Side-chain swaps in a nanobody against an HTH deoR-type domain-containing protein

The target is an HTH deoR-type domain-containing protein from Pseudomonadota: MSKRTLTITLQPDWKAALRQAGRRASARSYQGEVLNFESPGVFFGRMTERRWALVRSLQGQGEISLRELARRVERDVKRVHEDVQELLELGLVERGEGGGVVCPFATVHIDMELRAAA

The starting nanobody, numbered sequentially along its chain, is: QVQLVESGGGSVQAGGSLRLSCAASGVTFSIEAMGWFRQAPGKQREFVAAIDLDDGSTYYADSVKGRFTITRDNAKNTMYLQMDSLKPEDTAVYYCNAFQKKRKLVGASYWGQGTQVTVSS

The predicted pose of the binder on its target:
């Protein structure tokens, strides 16, 4: 299957980034899908260790039911369901045709800088 | 989630004009910005133009200012790039890009597959 890449970035005020790219034409260009968080707190608050474990368990595994996923990560299925719903909303996982869950990204590239305030 | 399809590429002679279109489909409500990038052989993909869909502000790379115009059809999720006074240096694959708000402080962006523009001298 095709190898999709998701790049996760941290850009406060994404509209300002468009303005900066236009002025210098030097902004980075990512060829795949991008998911941007506008603050570190939002990123770390939504992408918890347990949610990352779900993404890692799904990568390269095709479609997996919620029950099987919960079994693999040794967690309560209701709690896994809640984390999967958040991952679906963020776009890190997708529903498969059979109603299970798939992580469609072979690579999740995280490209972030925390810069000192001016 | 959002699919972008470019059209309107082709070959023209220097000094000519082309109009590129980018149609967005899928879950398209909440697209907040769209833009164009281009990639010439052996070069990195570079910014060309963008439009903020909330307030209509437009942005252009210095190399295309005065020659290219980005517009949007308000009734559709379709963006256009009018390219006038084309130069051989404009030869590239042109990619459409869209930015979608997912949640408060979280957004996603998507790319089209590109359309070739060739300007011969």
């Amino acid at each position: 299957m095709s190898k999709r890449t998701l790049t996760i970035t941290l850009q406060p005020d994404w509209k300002a980034a468009l303005r900066q790219a236009g002025r210098r034409a030097s902004a980075r260009s990512y060829q795949g899908e991008v998911l941007n968080f506008e603050s570190p707190g939002v990123f770390f608050g939504r992408m918890t260790e347990r949610r990352w474990a779900l993404v890692r368990s799904l990568q390269g595994q095709g479609e997996i039911s919620l029950r099987e996923l919960a079994r693999r990560v040794e967690r309560d299925v209701k709690r896994v369901h809640e984390d999967v719903q958040e991952l679906l909303e963020l776009g890190l996982v997708e529903r498969g045709e059979g109603g299970g869950v798939v992580c469609p990204f072979a690579t999740v590239h995280i490209d972030m800088e925390l810069r000192a305030a001016a | 989630q959002v699919q972008l399809v470019e059209s309107g590429g082709g070959s023209v002679q220097a000094g000519g004009s082309l109009r590129l279109s980018c149609a967005a489909s899928g879950v398209t409500f909440s697209i907040e910005a769209m833009g164009w990038f281009r990639q010439a052989p052996g070069k990195q993909r570079e910014f060309v133009a963008a439009i903020d869909l909330d307030d209509g502000s437009t942005y252009y790379a210095d190399s295309v200012k005065g020659r290219f115009t980005i517009t949007r059809d308000n009734a559709k999720n379709t963006m256009y790039l009018q390219m006038d006074s084309l130069k051989p240096e404009d030869t590239a694959v042109y990619y459409c890009n869209a930015f979608q708000k997912k949640r408060k402080l979280v957004g996603a962006s998507y790319w089209g597959q590109g359309t070739q523009v060739t300007v011969s001298s």

All structures here are computed models, and all binding outcomes are predictions rather than measurements.

Versus the starting nanobody, the R103T/A108M mutant is probably a much stronger binder. In CDR3, R103 forms salt bridges with target E86 and E89 but sits near the like-charged target R46. T103 avoids that repulsion and hydrogen bonds to E89. Where A108 only grazes the surface, M108 reaches target E33, L35 and G91. Either change could explain the gain, and this mutant becomes the parent, the design on which further swaps are made.

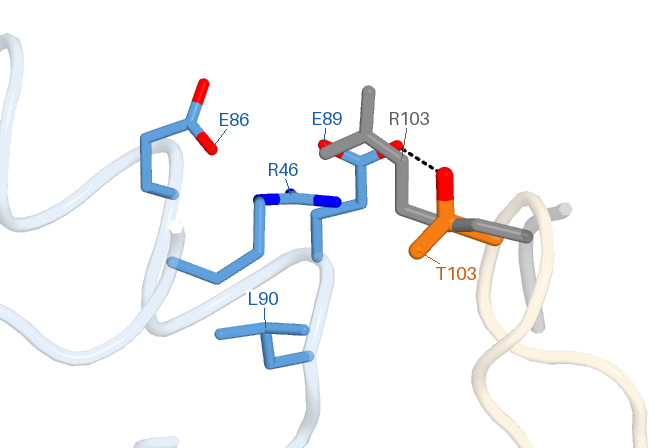
R103T near target R46, E86 and E89, with the old side chain gray, the new one orange and target residues blue. Each close-up shows one of several predicted models, with close polar atoms joined by dashes; the text goes by what most predictions agree on, which may be fewer bonds.

In the E32D/V106P mutant, predicted binding is far weaker than in the parent. The parent's E32, in CDR1, touches target W14, and its V106 rests on target L35, F37 and L90. The mutant cannot be placed reliably, though proline plausibly distorts the CDR3 stretch that pairs with a target strand. Neither swap is kept.

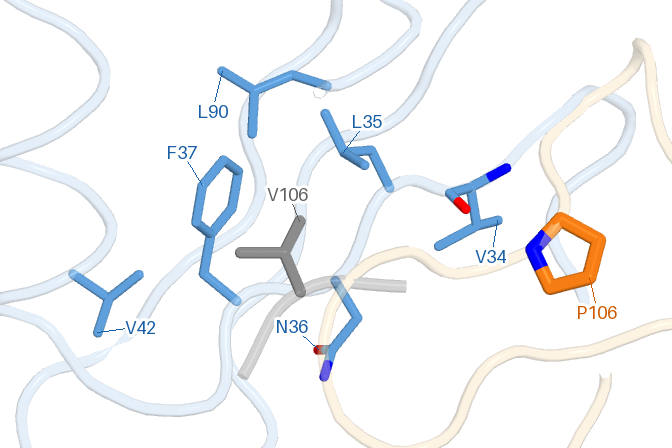
V106P laid onto the parent's pose, near target L35, F37 and L90.

When G107P/S109V is introduced, modelled binding is greatly weakened, and the parent stays. Binder G107 and S109 make backbone hydrogen bonds with target N36 and V34. No dependable complex emerges for the mutant, but proline lacks an amide hydrogen and may break this pairing.

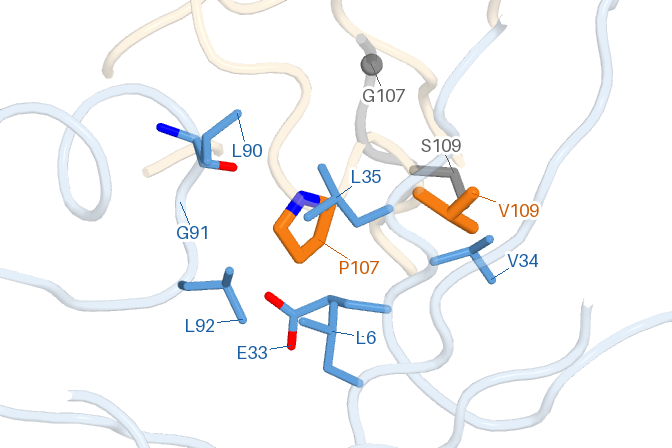
G107P/S109V laid onto the parent's pose, near target E33, V34 and L35.

Predicted affinity following K102D/V106Y turns out much lower, so both swaps are dropped. Binder K102 and V106 both touch target L90, while the mutant's placement is uncertain. Aspartate may be repelled by nearby target E89, and tyrosine may fit the valine's site poorly.

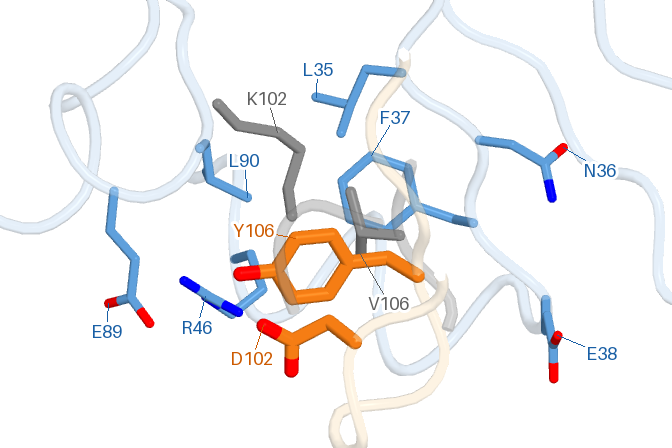
V106Y and K102D with target F37, E89 and L90.

The K101R/S109I mutant is expected to associate with the target more readily than the parent. K101 has no lasting contact, whereas R101 forms a salt bridge with target E38. I109 keeps the backbone bond to target V34 and adds nonpolar packing against target A17, L18, A21 and V34. The nanobody shifts, bringing its framework F37 and R45 onto target G22 and A25, while its D52 and D54 lose their salt bridges to target K15. The new contacts apparently outweigh those losses, and both swaps are carried forward.

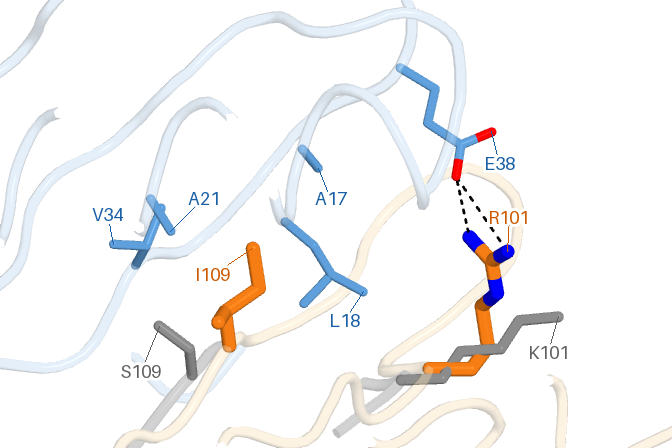
S109I and K101R with target A17, L18, A21, V34 and E38.

Against this new parent, D52P/F99I/R101S/I109V is probably a far weaker binder. P52, in CDR2, gives up contact with target W14, and S101 loses the salt bridge to target E38. V109 retains its backbone bond but not the isoleucine's packing, and the pose shifts. I99 touches target L18 as well as W14, but the combined losses seem to dominate, and the set is discarded.

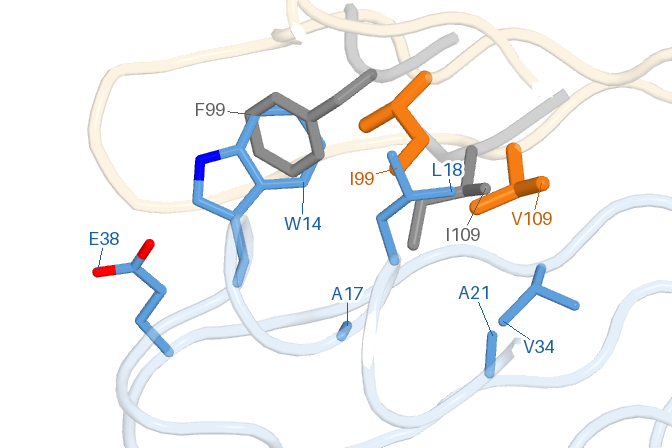
I109V and F99I with target W14, L18 and V34.

In the Y59W/N97T/R101L/V106N mutant, the computed interaction is weaker, so the parent stands. W59 still lies against target W14 and K15 but loses the hydrogen bond to K15, and L101 cannot pair with target E38. Polar N106 keeps only target F37 from the valine's hydrophobic site. Closer packing of T97 on target L18 evidently does not compensate.

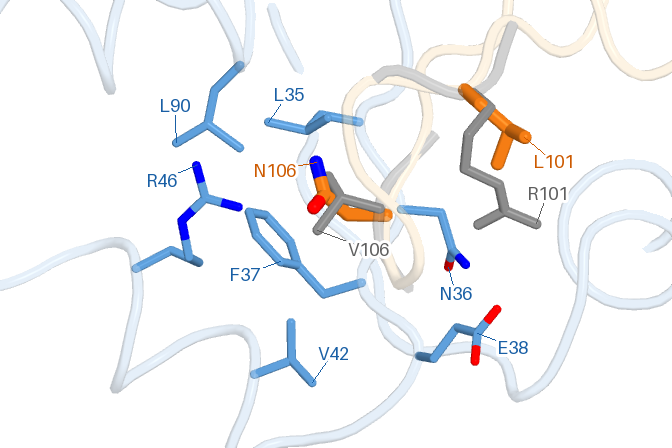
V106N and R101L with target L35, F37, E38 and L90.

Introducing A33P/F99L weakens predicted binding, and the pair is set aside. L99 touches target W14 as F99 does, but P33 loses the alanine's contact with that ring. Binder D52 also leaves W14, and T103 loses its hydrogen bond to target E89. Despite new contacts elsewhere, the fit around the tryptophan may be poorer.

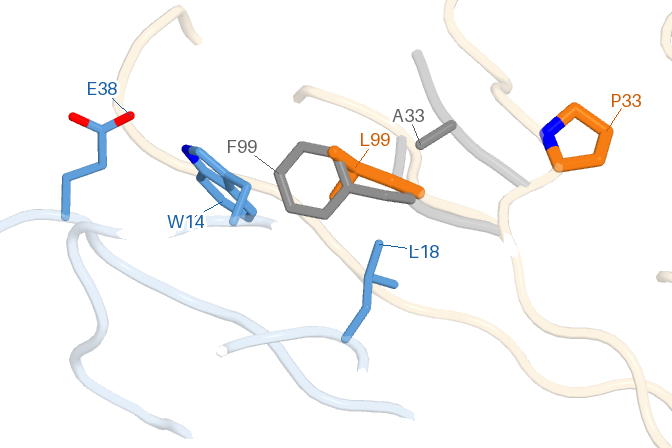
F99L and A33P with target W14 and L18.

Modelled affinity after D52F/G107F/M108L/I109V is far lower, and the parent is retained. Its residues 107 to 109 run along the target strand, with M108 against target L6, E33, L35 and G91, while its D52 touches target W14. Phenylalanine could crowd either the strand or the tryptophan, but without a trustworthy mutant structure the cause stays open.

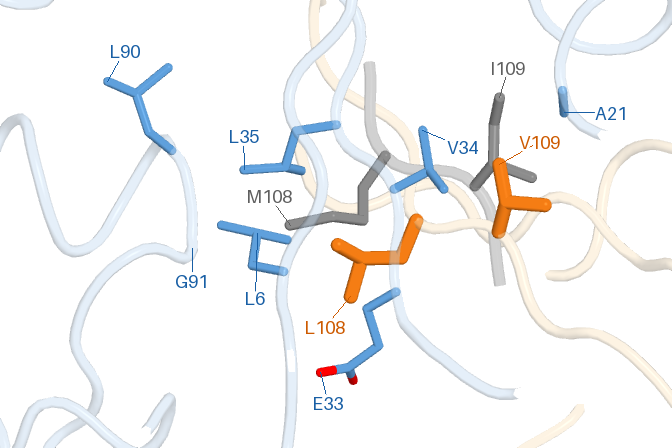
I109V and M108L with target L6, E33, V34 and L35.

The T103N/V106W/I109N/Y110K mutant is predicted to associate much less readily than the parent. N103 loses target E89, N109 loses both its packing and its backbone bond to target V34, and K110 loses the tyrosine's contact with target E33. W106 merely brushes target N36. The nanobody shifts, suggesting that CDR3 cannot seat with this mix of bulky and polar replacements. None is kept.

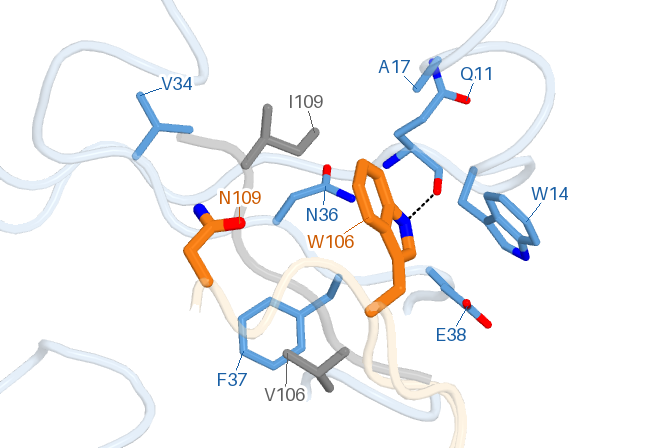
V106W and I109N with target A17, V34, N36 and F37.

Compared with the parent, F99L/T103S/L105V/V106I is probably the weaker binder and is not adopted. L99 and V105 preserve the earlier contacts, and I106 even adds target V42 and R46. The clear loss is at S103, which no longer holds target E89. That may contribute, though the contacts do not fully explain the result.

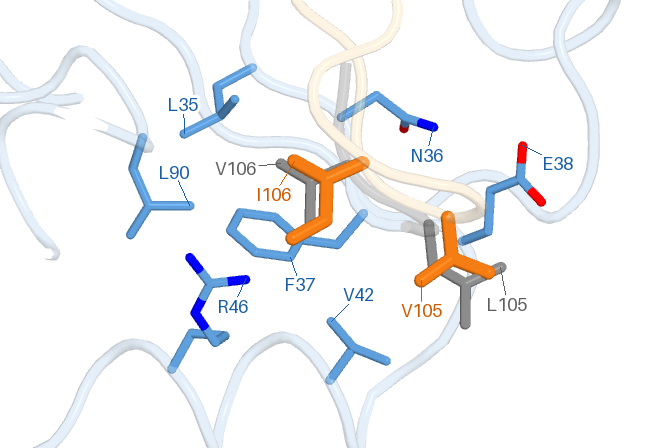
V106I and L105V with target F37, E38, V42 and R46.

In the V106Q/I109F mutant, the expected hold on the target is far weaker, leaving the parent in place. Modelling gives no reliable arrangement. Both swaps remove branched aliphatic side chains from hydrophobic sites, so glutamine's polarity and phenylalanine's bulk are each plausible causes.

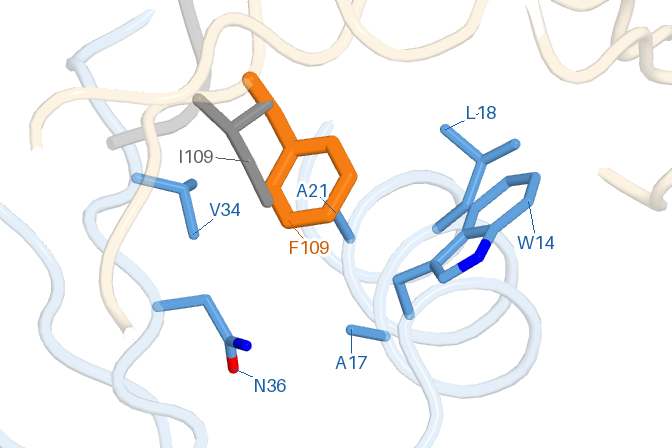
I109F with target A17, L18, A21 and V34.

When L105F/V106K enters the parent, predicted binding falls sharply. CDR3 slips along the target strand: F105 takes the valine's former site on target L35, F37 and L90, and its backbone bonds to target N36 instead of E38. K106 finds a salt bridge with target E33 but lies near the positive target R4. Binder R101, K102 and T103 lose their interactions with target E38, L90 and E89, so the slip appears costly. Both swaps are dropped.

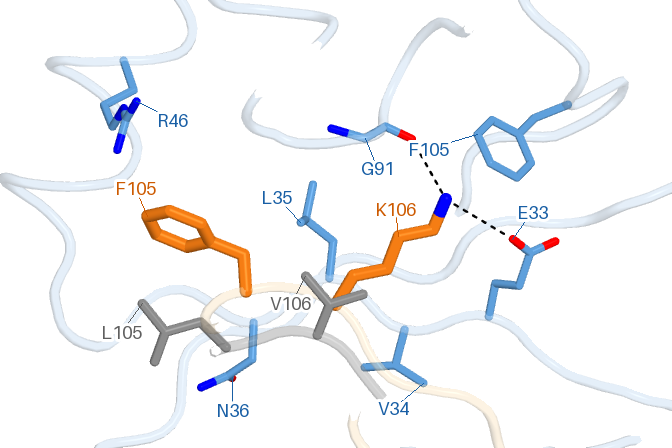
V106K and L105F, with the parent laid onto the new pose, near target E33, L35 and N36.

Computed affinity following A33F/Y59Q/K102W/L105F comes out much lower, and the parent is unchanged. Its A33 and Y59 touch target W14, its K102 touches target L90, and its L105 lies on target E38 and V42. Three new aromatic side chains may overcrowd these sites, but the mutant's position is too uncertain to tell.

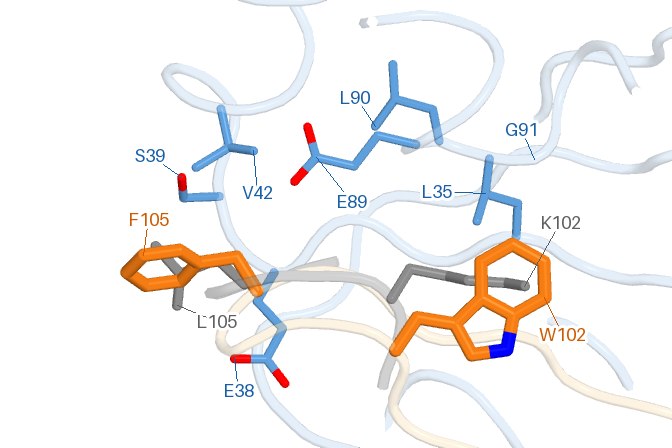
L105F and K102W with target E38, V42 and L90.

The I109F/Y110R mutant is expected to associate less readily and is not kept. F109 holds the backbone bond to target V34 but trades target A17, L18 and A21 for W14, and framework contacts with target G22 and A25 disappear. R110 gains a salt bridge to target E33, perhaps offset by nearby target R4. Since F109 can still dock here, V106Q may have contributed to the larger drop with V106Q/I109F.

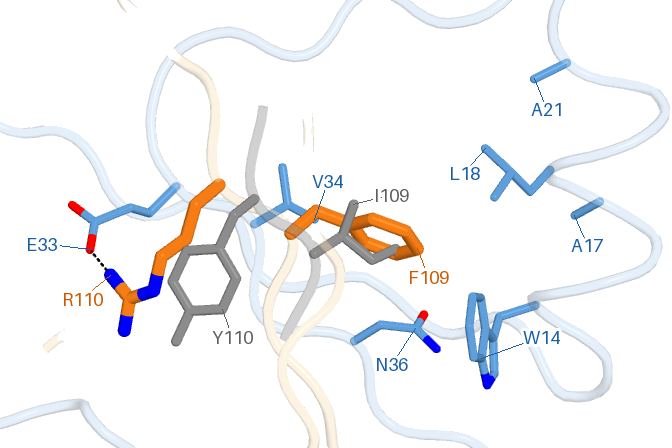
I109F and Y110R with target W14, L18, E33 and V34.

Versus the parent, E32I/A33G/F99I/G107S is probably the stronger binder. I32 settles against target W14, where E32 has no stable contact, while G33 largely withdraws from the ring. I99 touches both target W14 and L18, and S107 preserves the backbone bond to target N36. Binder D52 regains its salt bridge to target K15, although I109 loses target A21. Better nonpolar cover of W14 and L18 is a reasonable explanation, but no swap is isolated, and F99I also appears in an earlier losing set. All four are kept.

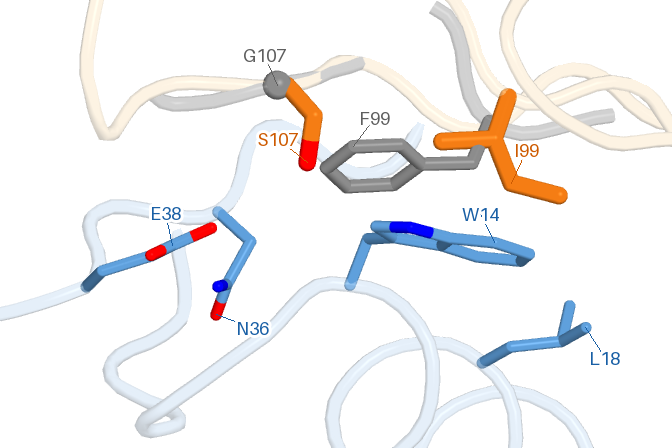
G107S and F99I with target W14, L18 and N36.

The best design is E32I/A33G/F99I/K101R/R103T/G107S/A108M/S109I, which has a confidently modelled interface and is predicted to bind far better than the start: QVQLVESGGGSVQAGGSLRLSCAASGVTFSIIGMGWFRQAPGKQREFVAAIDLDDGSTYYADSVKGRFTITRDNAKNTMYLQMDSLKPEDTAVYYCNAIQRKTKLVSMIYWGQGTQVTVSS

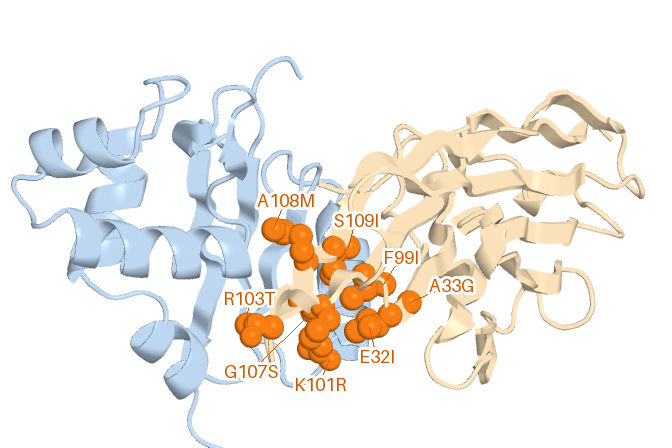
The final complex, with the target pale blue, the binder pale orange and side chains that differ from the start as orange spheres.

The predictions favor a CDR3 that lies along the target strand, with binder positions 105, 107 and 109 making backbone hydrogen bonds to target E38, N36 and V34. Position 107 does best small, as glycine or serine. Around it, the preferred side chains are nonpolar and moderate in size: L105 on target V42, V106 on target L35, F37 and L90, M108 reaching target L6 and G91, and I109 on target A17 and L18.

Beside the strand, the models favor isoleucines at binder 32 and 99 against target W14, with a small residue at 33. Polar partners complete the interface: binder D52 and Y59 for target K15, R101 for target E38, and T103 for target E89.

The predictions disfavor proline or aromatic residues at binder 105 to 107 wherever tried, and replacing I109 with a smaller, polar or aromatic side chain. Every mutant that replaces V106 also fares worse, even with isoleucine. Because all swaps come in combinations, these preferences are inferences about individual positions.